Designing an antibody Fv against a hemerythrin-like protein

The target is a hemerythrin-like domain-containing protein from Pseudomonadota: MSTIVDFLGADHRACDDLFASAEAAAAQKNWDSARTLFTRFHEAMEHHLTMEEEVLFPAFEKRPGMAAGPTQVMRSEHVQMRGLMDDMANAVAASNRDGYLGLSETLNMLMQQHNLKEENMLYPMSDQVLNSERDGLIRTMEGMAR

The starting Fv, with VH and VL each numbered sequentially: VH: QVQLQESGPGLVKPSETLSLTCTVSGFSSSRLMLHWVRQAPGKGLEWLGVILSPGYTLYNTPFTSRLTISVDTSKNQFSLKLSSVTAADTAVYYCARNEDFVIAHWGQGTLVTVSS VL: EIVLTQSPDFQSVTPKEKVTITCRASQSVWKFLHWYQQKPDQSPKLLIKHVSELQSGIPSRFSGSGSGTDFTLTINSLEAEDAATYYCQQDFYTNPTFGQGTKLEIK

Backbone model:
């Protein structure tokens, strides 16, 4: 049976791969590929954040003592990440290499720091405190439309 | 290696704006999280804020109305402006950067005294 | 704001002693807790990150432990050059915060 760590951690790695591919295309000025790959990354990342915000975080936040916990931090960081992705969408549409690569460096730093907190604290904690609900939560997230 | 150097006026009058510069050498400023931290004489460390390329900032809550952090990537320079200063803003001001997502490399600091 | 409270504020210590400094967080910071050393008239220096990961070049007499809200920095055989002020710092929450500091002086 899959764990929350395994399921969402794998999704982090899938998003990382798309992110790296879009960055490489933009660096090479392959703008048709960069726009396509960034769009795939942006959609994959938005889907990832939505699974957390609509399914994982609400389930976690219902546990006693968890309302002021780590998911408030994660939600705040999601807002920052979406803002950066919006700016990156504008940069890639404008074929702005230096703008895109600068934003890409910033998002990478935020995203990897964010993922560190989730993979080493929030996801393992969720597997423990939501153990009886875990399989249902994963099936719900797997069933969400992109 | 990475070097951070703070510079500024040393003395600022009350109600004026404190302005500092942090010059970075050894890597591009477009690739770092740069923090400003201060230390009043004989006191502990106080985090002021951070700037992320290309200029996204986050400020410590008490400073949000008075603090501006900015970057000029063409000069590899970061700036701090703190408005409406009082004697309570007298401190050594540090710039610092992350390594592996933790604040690790600090400048030497520059003392700013707020005095009439 | 997450408050980090260190204990003690000040300690006079003898070389070769084992020294323990504690840091308590007002809310859990899990393992996002770091330790800095600051010698007089110097900038802070990162000693330990993520509770227990010793930085390159830091002597093995330094160690860190804890999780959640309670953390400890240990110096297992104090050397004279360890006279300094020590700070804990958390960066799990949006605004990083520092403890108030623990000053160690040599007797």
């Amino acid at each position: 049976m899959s764990t929350i760590v395994d399921f969402l951690g794998a999704d982090h790695r899938a998003c990382d791969d798309l992110f790296a591919s879009a960055e490489a295309a933009a660096a090479q000025k392959n703008w048709d590929s960069a726009r396509t790959l960034f769009t795939r990354f942006h959609e994959a990342m938005e889907h990832h954040l939505t699974m957390e915000e609509e399914v994982l975080f609400p389930a976690f936040e219902k546990r006693p003592g968890m309302a002021a916990g780590p998911t408030q931090v994660m939600r705040s960081e999601h807002v920052q990440m979406r803002g950066l992705m919006d700016d990156m969408a504008n940069a890639v549409a404008a074929s702005n290499r230096d703008g895109y690569l600068g934003l890409s460096e910033t998002l990478n730093m935020l995203m990897q720091q964010h993922n560190l907190k989730e993979e080493n604290m929030l996801y393992p904690m969720s597997d423990q405190v939501l153990n009886s609900e875990r399989d249902g939560l994963i099936r719900t997230m797997e069933g969400m439309a992109r | 290696q990475v070097q951070l150097q703070e510079s500024g006026p040393g003395l600022v009058k009350p109600s004026e704006t404190l302005s500092l510069t942090c010059t970075v050498s050894g890597f591009s400023s477009s690739r770092l999280m740069l923090h400003w931290v201060r230390q009043a004489p004989g006191k502990g460390l106080e985090w002021l804020g951070v700037i992320l390329s290309p200029g996204y900032t986050l400020y410590n809550t008490p400073f949000t109305s008075r603090l501006t952090i900015s970057v000029d990537t063409s000069k590899n320079q970061f700036s701090l402006k703190l408005s409406s200063v009082t004697a309570a803003d007298t401190a050594v001001y540090y710039c610092a950067r992350n390594e592996d997502f933790v604040i690790a490399h600090w400048g030497q600091g520059t003392l700013v005294t707020v005095s009439s | 704001e997450i408050v980090l409270t260190q204990s003690p504020d000040f300690q006079s210590v003898t070389p070769k002693e084992k020294v323990t400094i504690t840091c308590r967080a007002s809310q859990s910071v899990w393992k996002f807790l770091h330790w800095y050393q600051q010698k007089p008239d110097q900038s802070p220096k990162l000693l330990i990150k993520h509770v227990s990961e010793l930085q390159s070049g830091i002597p093995s007499r330094f160690s860190g432990s804890g999780s959640g809200t309670d953390f400890t920095l240990t110096i297992n055989s104090l050397e004279a050059e360890d006279a300094a002020t020590y700070y804990c710092q958390q960066d799990f929450y949006t605004n990083p915060t520092f403890g108030q500091g623990t000053k160690l002086e040599i007797k």

All structures here are generated by a model, and every effect on binding is predicted from them rather than measured.

Mutant 1. The changes are VL F92R/Y93I. Phe92 lies against target Pro70, Val73, Met74, Lys117 and Met121, with a backbone hydrogen bond to Lys117, while Tyr93 rests on target Val73. Predicted affinity is much lower, and the model cannot place the Fv reliably. A charged arginine probably suits this greasy patch poorly, although the isoleucine may share the blame.

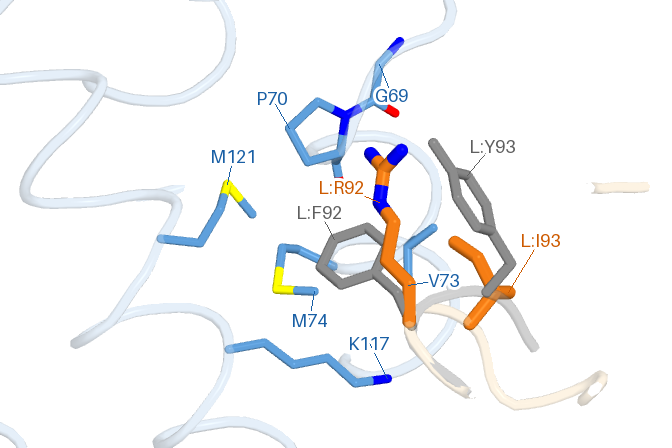
VL F92R/Y93I overlaid on the earlier pose, with old side chains gray, new ones orange, and target residues, including Pro70, Val73 and Met121, blue. The close-ups each come from a single predicted structure, whose polar contacts are dashed; the text counts only contacts that most of the models share.

Mutant 2. VH S53Q is paired with VL F32V. Ser53 has a backbone hydrogen bond to target Thr106, and Phe32 covers target Leu116 and Lys117. The pair is predicted to be very harmful. No dependable binding geometry emerges; glutamine may crowd its site, or valine may be too short to replace the ring.

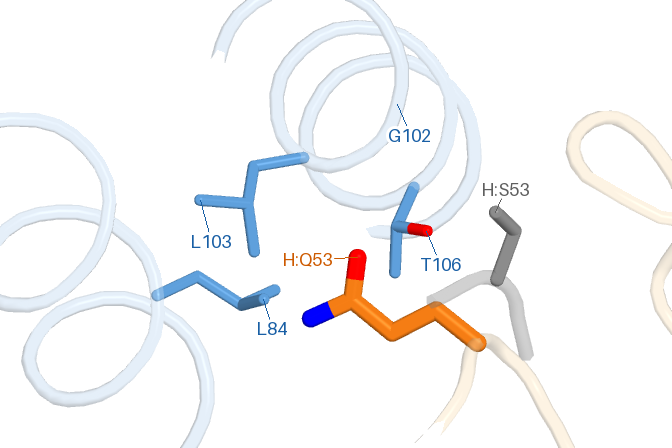
VH S53Q overlaid on the earlier pose, near target Gly102, Leu103 and Thr106.

Mutant 3. VH L32Q/P54N replaces a leucine that only grazes target Met109 and a proline that sits on target Leu103. This mutant underperforms in silico, and its placement is uncertain. Both changes add polarity, and losing proline may also loosen CDR-H2.

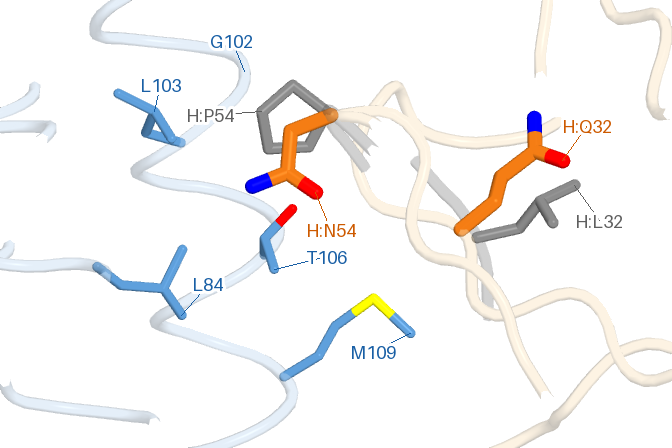
VH L32Q/P54N overlaid on the earlier pose, near target Leu103, Thr106 and Met109.

Mutant 4. Next comes VH M33W/Y56I. Met33 contacts target Met109, while Tyr56 just brushes target Thr106. The modelled interface deteriorates sharply, leaving no trustworthy arrangement to inspect. Tryptophan could be too bulky here, or the tyrosine could matter more than its light contact suggests.

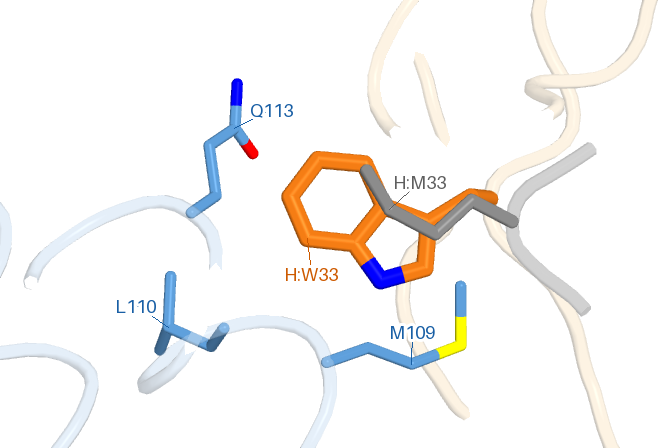
VH M33W beside target Met109, Leu110 and Gln113.

Mutant 5. VH R31G accompanies VL W30Y. Arg31 lies against target Glu105, forming a salt bridge and a backbone hydrogen bond, and Trp30 covers target Pro70, Met121 and Met125. Predicted affinity is higher, so this mutant replaces the start as the working design. Tyr30 keeps the same partners, suggesting that a smaller ring suffices, while Gly31 only skims target Glu105, Thr106 and Met109. Salt bridges often repay little of the cost of shedding water, which may explain why this one is dispensable, but neither change can be credited alone.

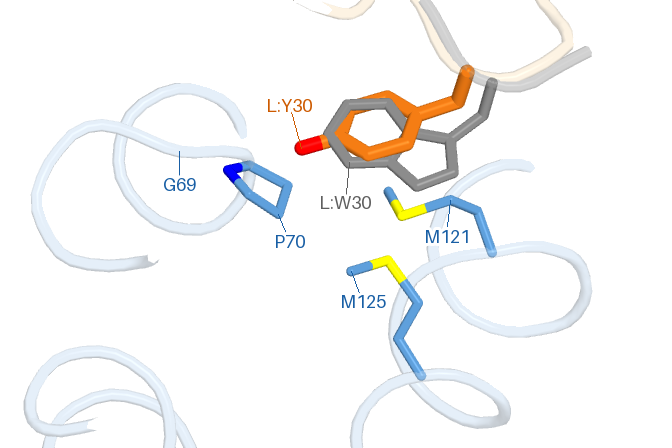
VL W30Y beside target Pro70, Met121 and Met125.

Mutant 6. VH F101L alters a CDR-H3 ring that now contacts target Met109, Gln112 and Gln113. The change is predicted to be harmless but brings no gain, so Phe101 stays. Leucine meets target Gln112, Gln113 and Leu116 and adds a backbone hydrogen bond to Gln113, which VH Met33 now also touches. A sizeable aliphatic group can apparently stand in for the ring.

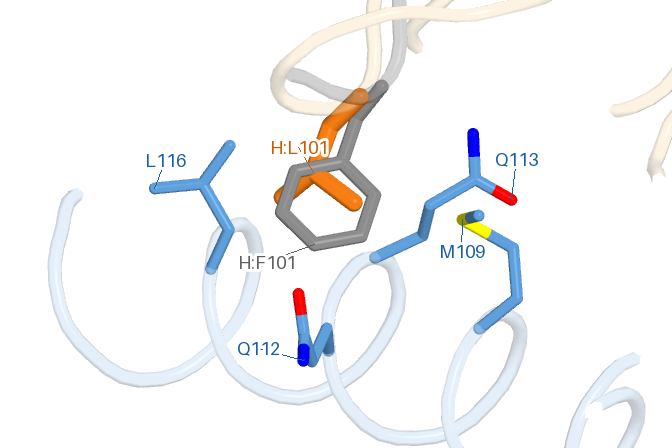
VH F101L among target Met109, Gln112, Gln113 and Leu116.

Mutant 7. VH S53R comes with VL F92Y. Ser53 makes its backbone hydrogen bond to target Thr106, and Phe92 occupies the patch around target Val73 and Met121. By the model, this Fv is far less likely to bind, and it finds no convincing position. Arginine may be too large, or the tyrosine hydroxyl may be costly to bury.

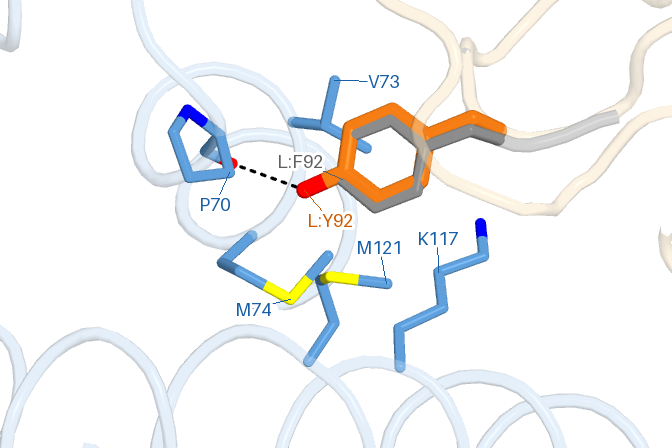
VL F92Y among target Pro70, Val73, Met74, Lys117 and Met121.

Mutant 8. VH L52F enlarges a CDR-H2 residue that rests on target Thr106 and Leu110. The modelled interface deteriorates, and the change is set aside. Phenylalanine keeps Thr106 but loses Leu110, suggesting that in these surroundings the rigid ring fits less well than leucine.

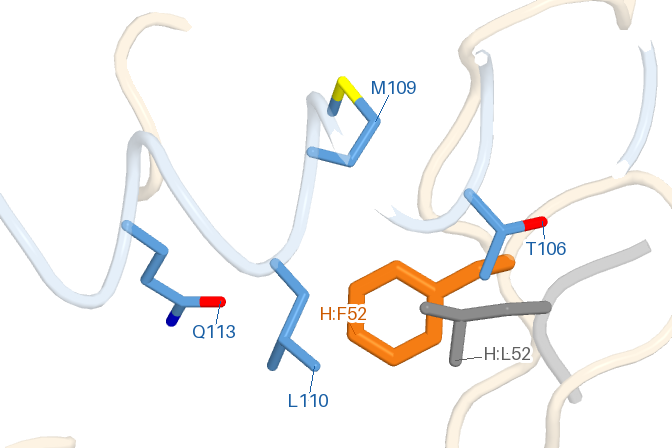
VH L52F near target Thr106, Met109 and Leu110.

Mutant 9. VH P54S and VL F92L replace the proline on target Leu103 and the ring in the target's Val73 and Met121 patch. The mutant underperforms badly in silico, without a reliable docking geometry. Serine may make the loop too flexible, or leucine may fill the patch incompletely.

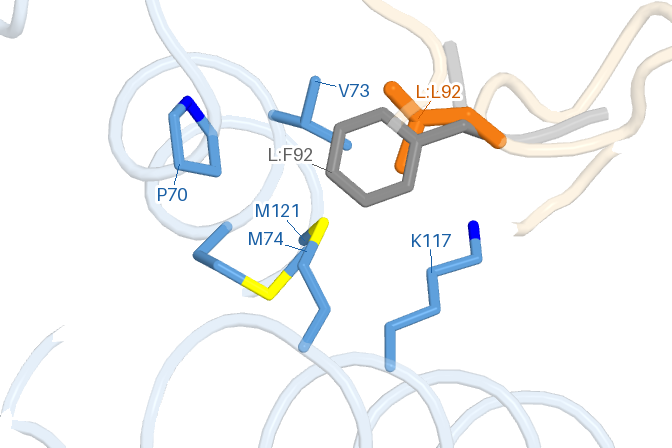
VL F92L with target Pro70, Val73, Met74, Lys117 and Met121.

Mutant 10. VH S53V is combined with VL Y30E. Ser53 has the backbone hydrogen bond to target Thr106, while Tyr30 lies across target Pro70, Met121 and Met125. Predicted affinity is far lower, and the model settles on no clear complex. A carboxylate is probably unwelcome among proline and methionines, though the branched valine could also interfere.

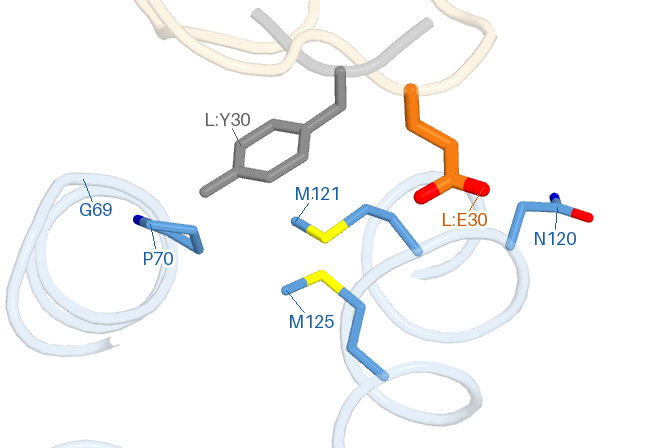
VL Y30E near target Pro70, Asn120, Met121 and Met125.

Mutant 11. VL F32W widens the CDR-L1 ring that touches target Leu116 and Lys117. The change is predicted to be helpful and joins the working design. Trp32 contacts target Lys117 and Met121; meanwhile VH Phe101 picks up target Leu116, and VL Phe92 lets go of target Met74. The broader indole probably helps by reaching the nonpolar surface of Met121.

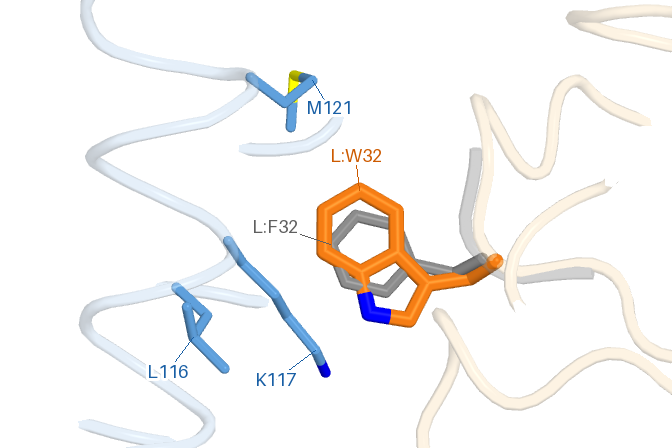
VL F32W beside target Leu116, Lys117 and Met121.

Mutant 12. VH M33Q and VL Y30I replace the methionine on target Met109 and the tyrosine on target Pro70, Met121 and Met125. The result is much less likely to bind, by the model, and its contacts cannot be read with confidence. Isoleucine may lack the flat face this patch seems to prefer, but the pairing does not separate the two effects.

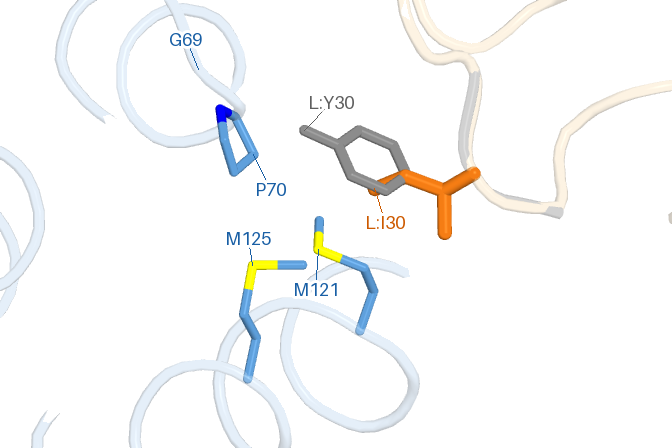
VL Y30I overlaid on the earlier pose, near target Pro70, Met121 and Met125.

Mutant 13. VH M33Q/L52F alters two residues facing the same target helix: Met33 touches Met109, and Leu52 now touches Thr106, Met109 and Leu110. The modelled interface improves, and both changes enter the working design. Gln33 retains Met109 and forms a hydrogen bond to target Gln113. Phe52 lies against Met109 and Leu110, with a backbone hydrogen bond to Thr106. Since L52F alone is unfavorable in mutant 8, its value seems to depend on context. Gln33 may let the ring settle differently, although VL Trp32 has also arrived in the meantime.

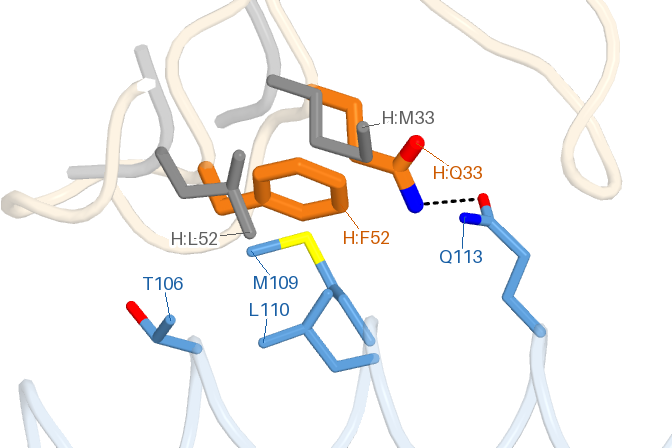
VH M33Q/L52F beside target Thr106, Met109, Leu110 and Gln113.

Mutant 14. VH F101G removes the side chain lying on target Gln112, Gln113 and Leu116. This is predicted to be severely harmful. Glycine scarcely reaches Gln113. VH Phe52 loses its bond to target Thr106 and its contact with Met109, and VH Tyr56 loses a hydrogen bond it has acquired to target Gln80. A new backbone hydrogen bond from VH Gly31 to target Glu105 does not compensate. Given that leucine is tolerated, position 101 seems to need hydrophobic bulk.

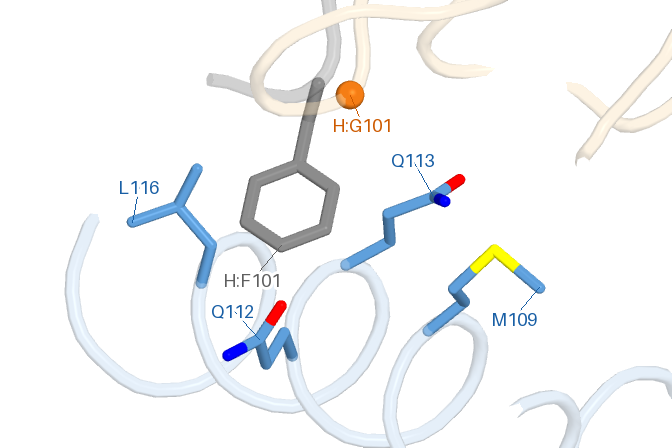
VH F101G among target Met109, Gln112, Gln113 and Leu116.

Mutant 15. VH N98D is joined by VL Y93V. Asn98 makes only glancing contact with target Gln113, and Tyr93 rests on target Val73. In silico, the mutant underperforms by a wide margin. Val93 still meets Val73, but Asp98 has no persistent target partner. VH Phe52 loses its bond to target Thr106, and VH Tyr56 leaves target Gln80 and picks up Leu84. The local contacts explain little, though the distant shifts suggest that the Fv sits differently.

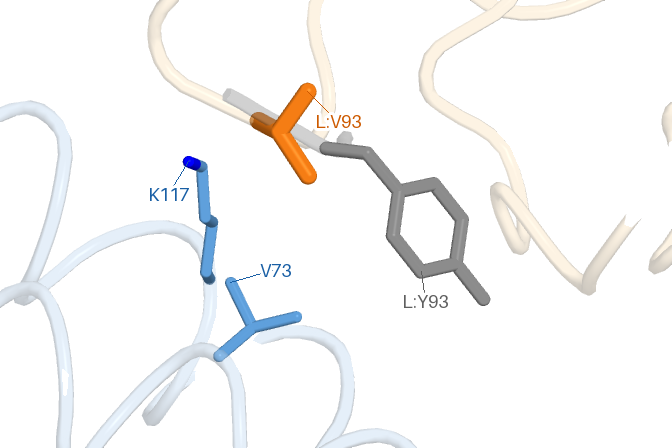
VL Y93V near target Val73 and Lys117.

Mutant 16. VH Q33F replaces the glutamine that touches target Met109 and hydrogen bonds to target Gln113. The modelled interface deteriorates greatly, so Gln33 stays. Phenylalanine keeps Met109 but cannot make the side-chain hydrogen bond. VH Phe52 also loses its bond to target Thr106, and VH Tyr56 parts from target Gln80. Together with the tryptophan in mutant 4, this suggests that the site suits slender, flexible side chains.

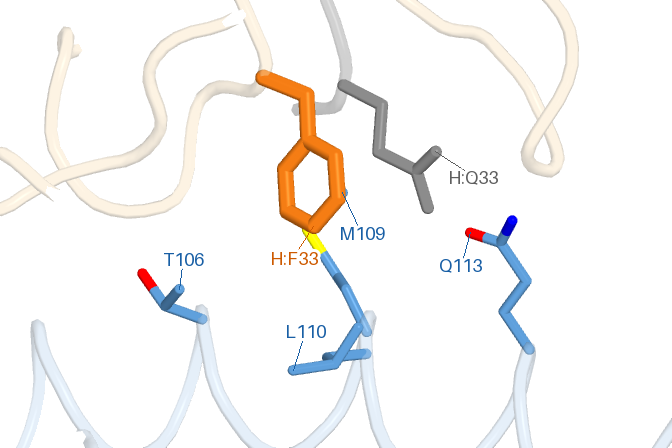
VH Q33F beside target Thr106, Met109, Leu110 and Gln113.

The best design overall is mutant 13, carrying VH R31G/M33Q/L52F and VL W30Y/F32W. Its predicted affinity is much higher than that of the start, and its interface is modelled with confidence.

Final sequence: VH: QVQLQESGPGLVKPSETLSLTCTVSGFSSSGLQLHWVRQAPGKGLEWLGVIFSPGYTLYNTPFTSRLTISVDTSKNQFSLKLSSVTAADTAVYYCARNEDFVIAHWGQGTLVTVSS VL: EIVLTQSPDFQSVTPKEKVTITCRASQSVYKWLHWYQQKPDQSPKLLIKHVSELQSGIPSRFSGSGSGTDFTLTINSLEAEDAATYYCQQDFYTNPTFGQGTKLEIK

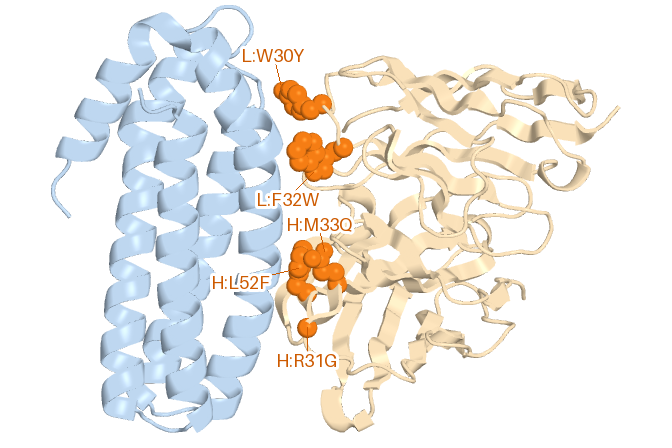
The whole final complex, with the target pale blue, the Fv pale orange, and side chains that differ from the start as orange spheres.

On the VL side, the predictions favor aromatic rings over the largely nonpolar target surface formed by Pro70, Val73, Leu116, Lys117, Met121 and Met125. Tyr30, Trp32, Phe92 and Tyr93 supply them. Every mutant that puts a charged or aliphatic residue at these positions, or tyrosine at 92, fares much worse, although each carries a second change.

On the VH side, the predictions favor a substantial hydrophobic residue, phenylalanine or leucine, at position 101 against target Gln112, Gln113 and Leu116. They favor Gln33 and Phe52 together, combining a hydrogen bond to target Gln113 with packing over Met109 and Leu110. Around this core, VH Tyr56 engages target Gln80, Thr106 and Leu110, VH Pro54 rests on target Gly102, and VH Ser30 hydrogen bonds to target Glu105, where a salt bridge appears unnecessary. The clearest things to avoid in VH are glycine at 101 and a bulky ring at 33. Replacing VH Ser53, Pro54, Tyr56 or Asn98 also looks risky, though that evidence comes only from paired changes.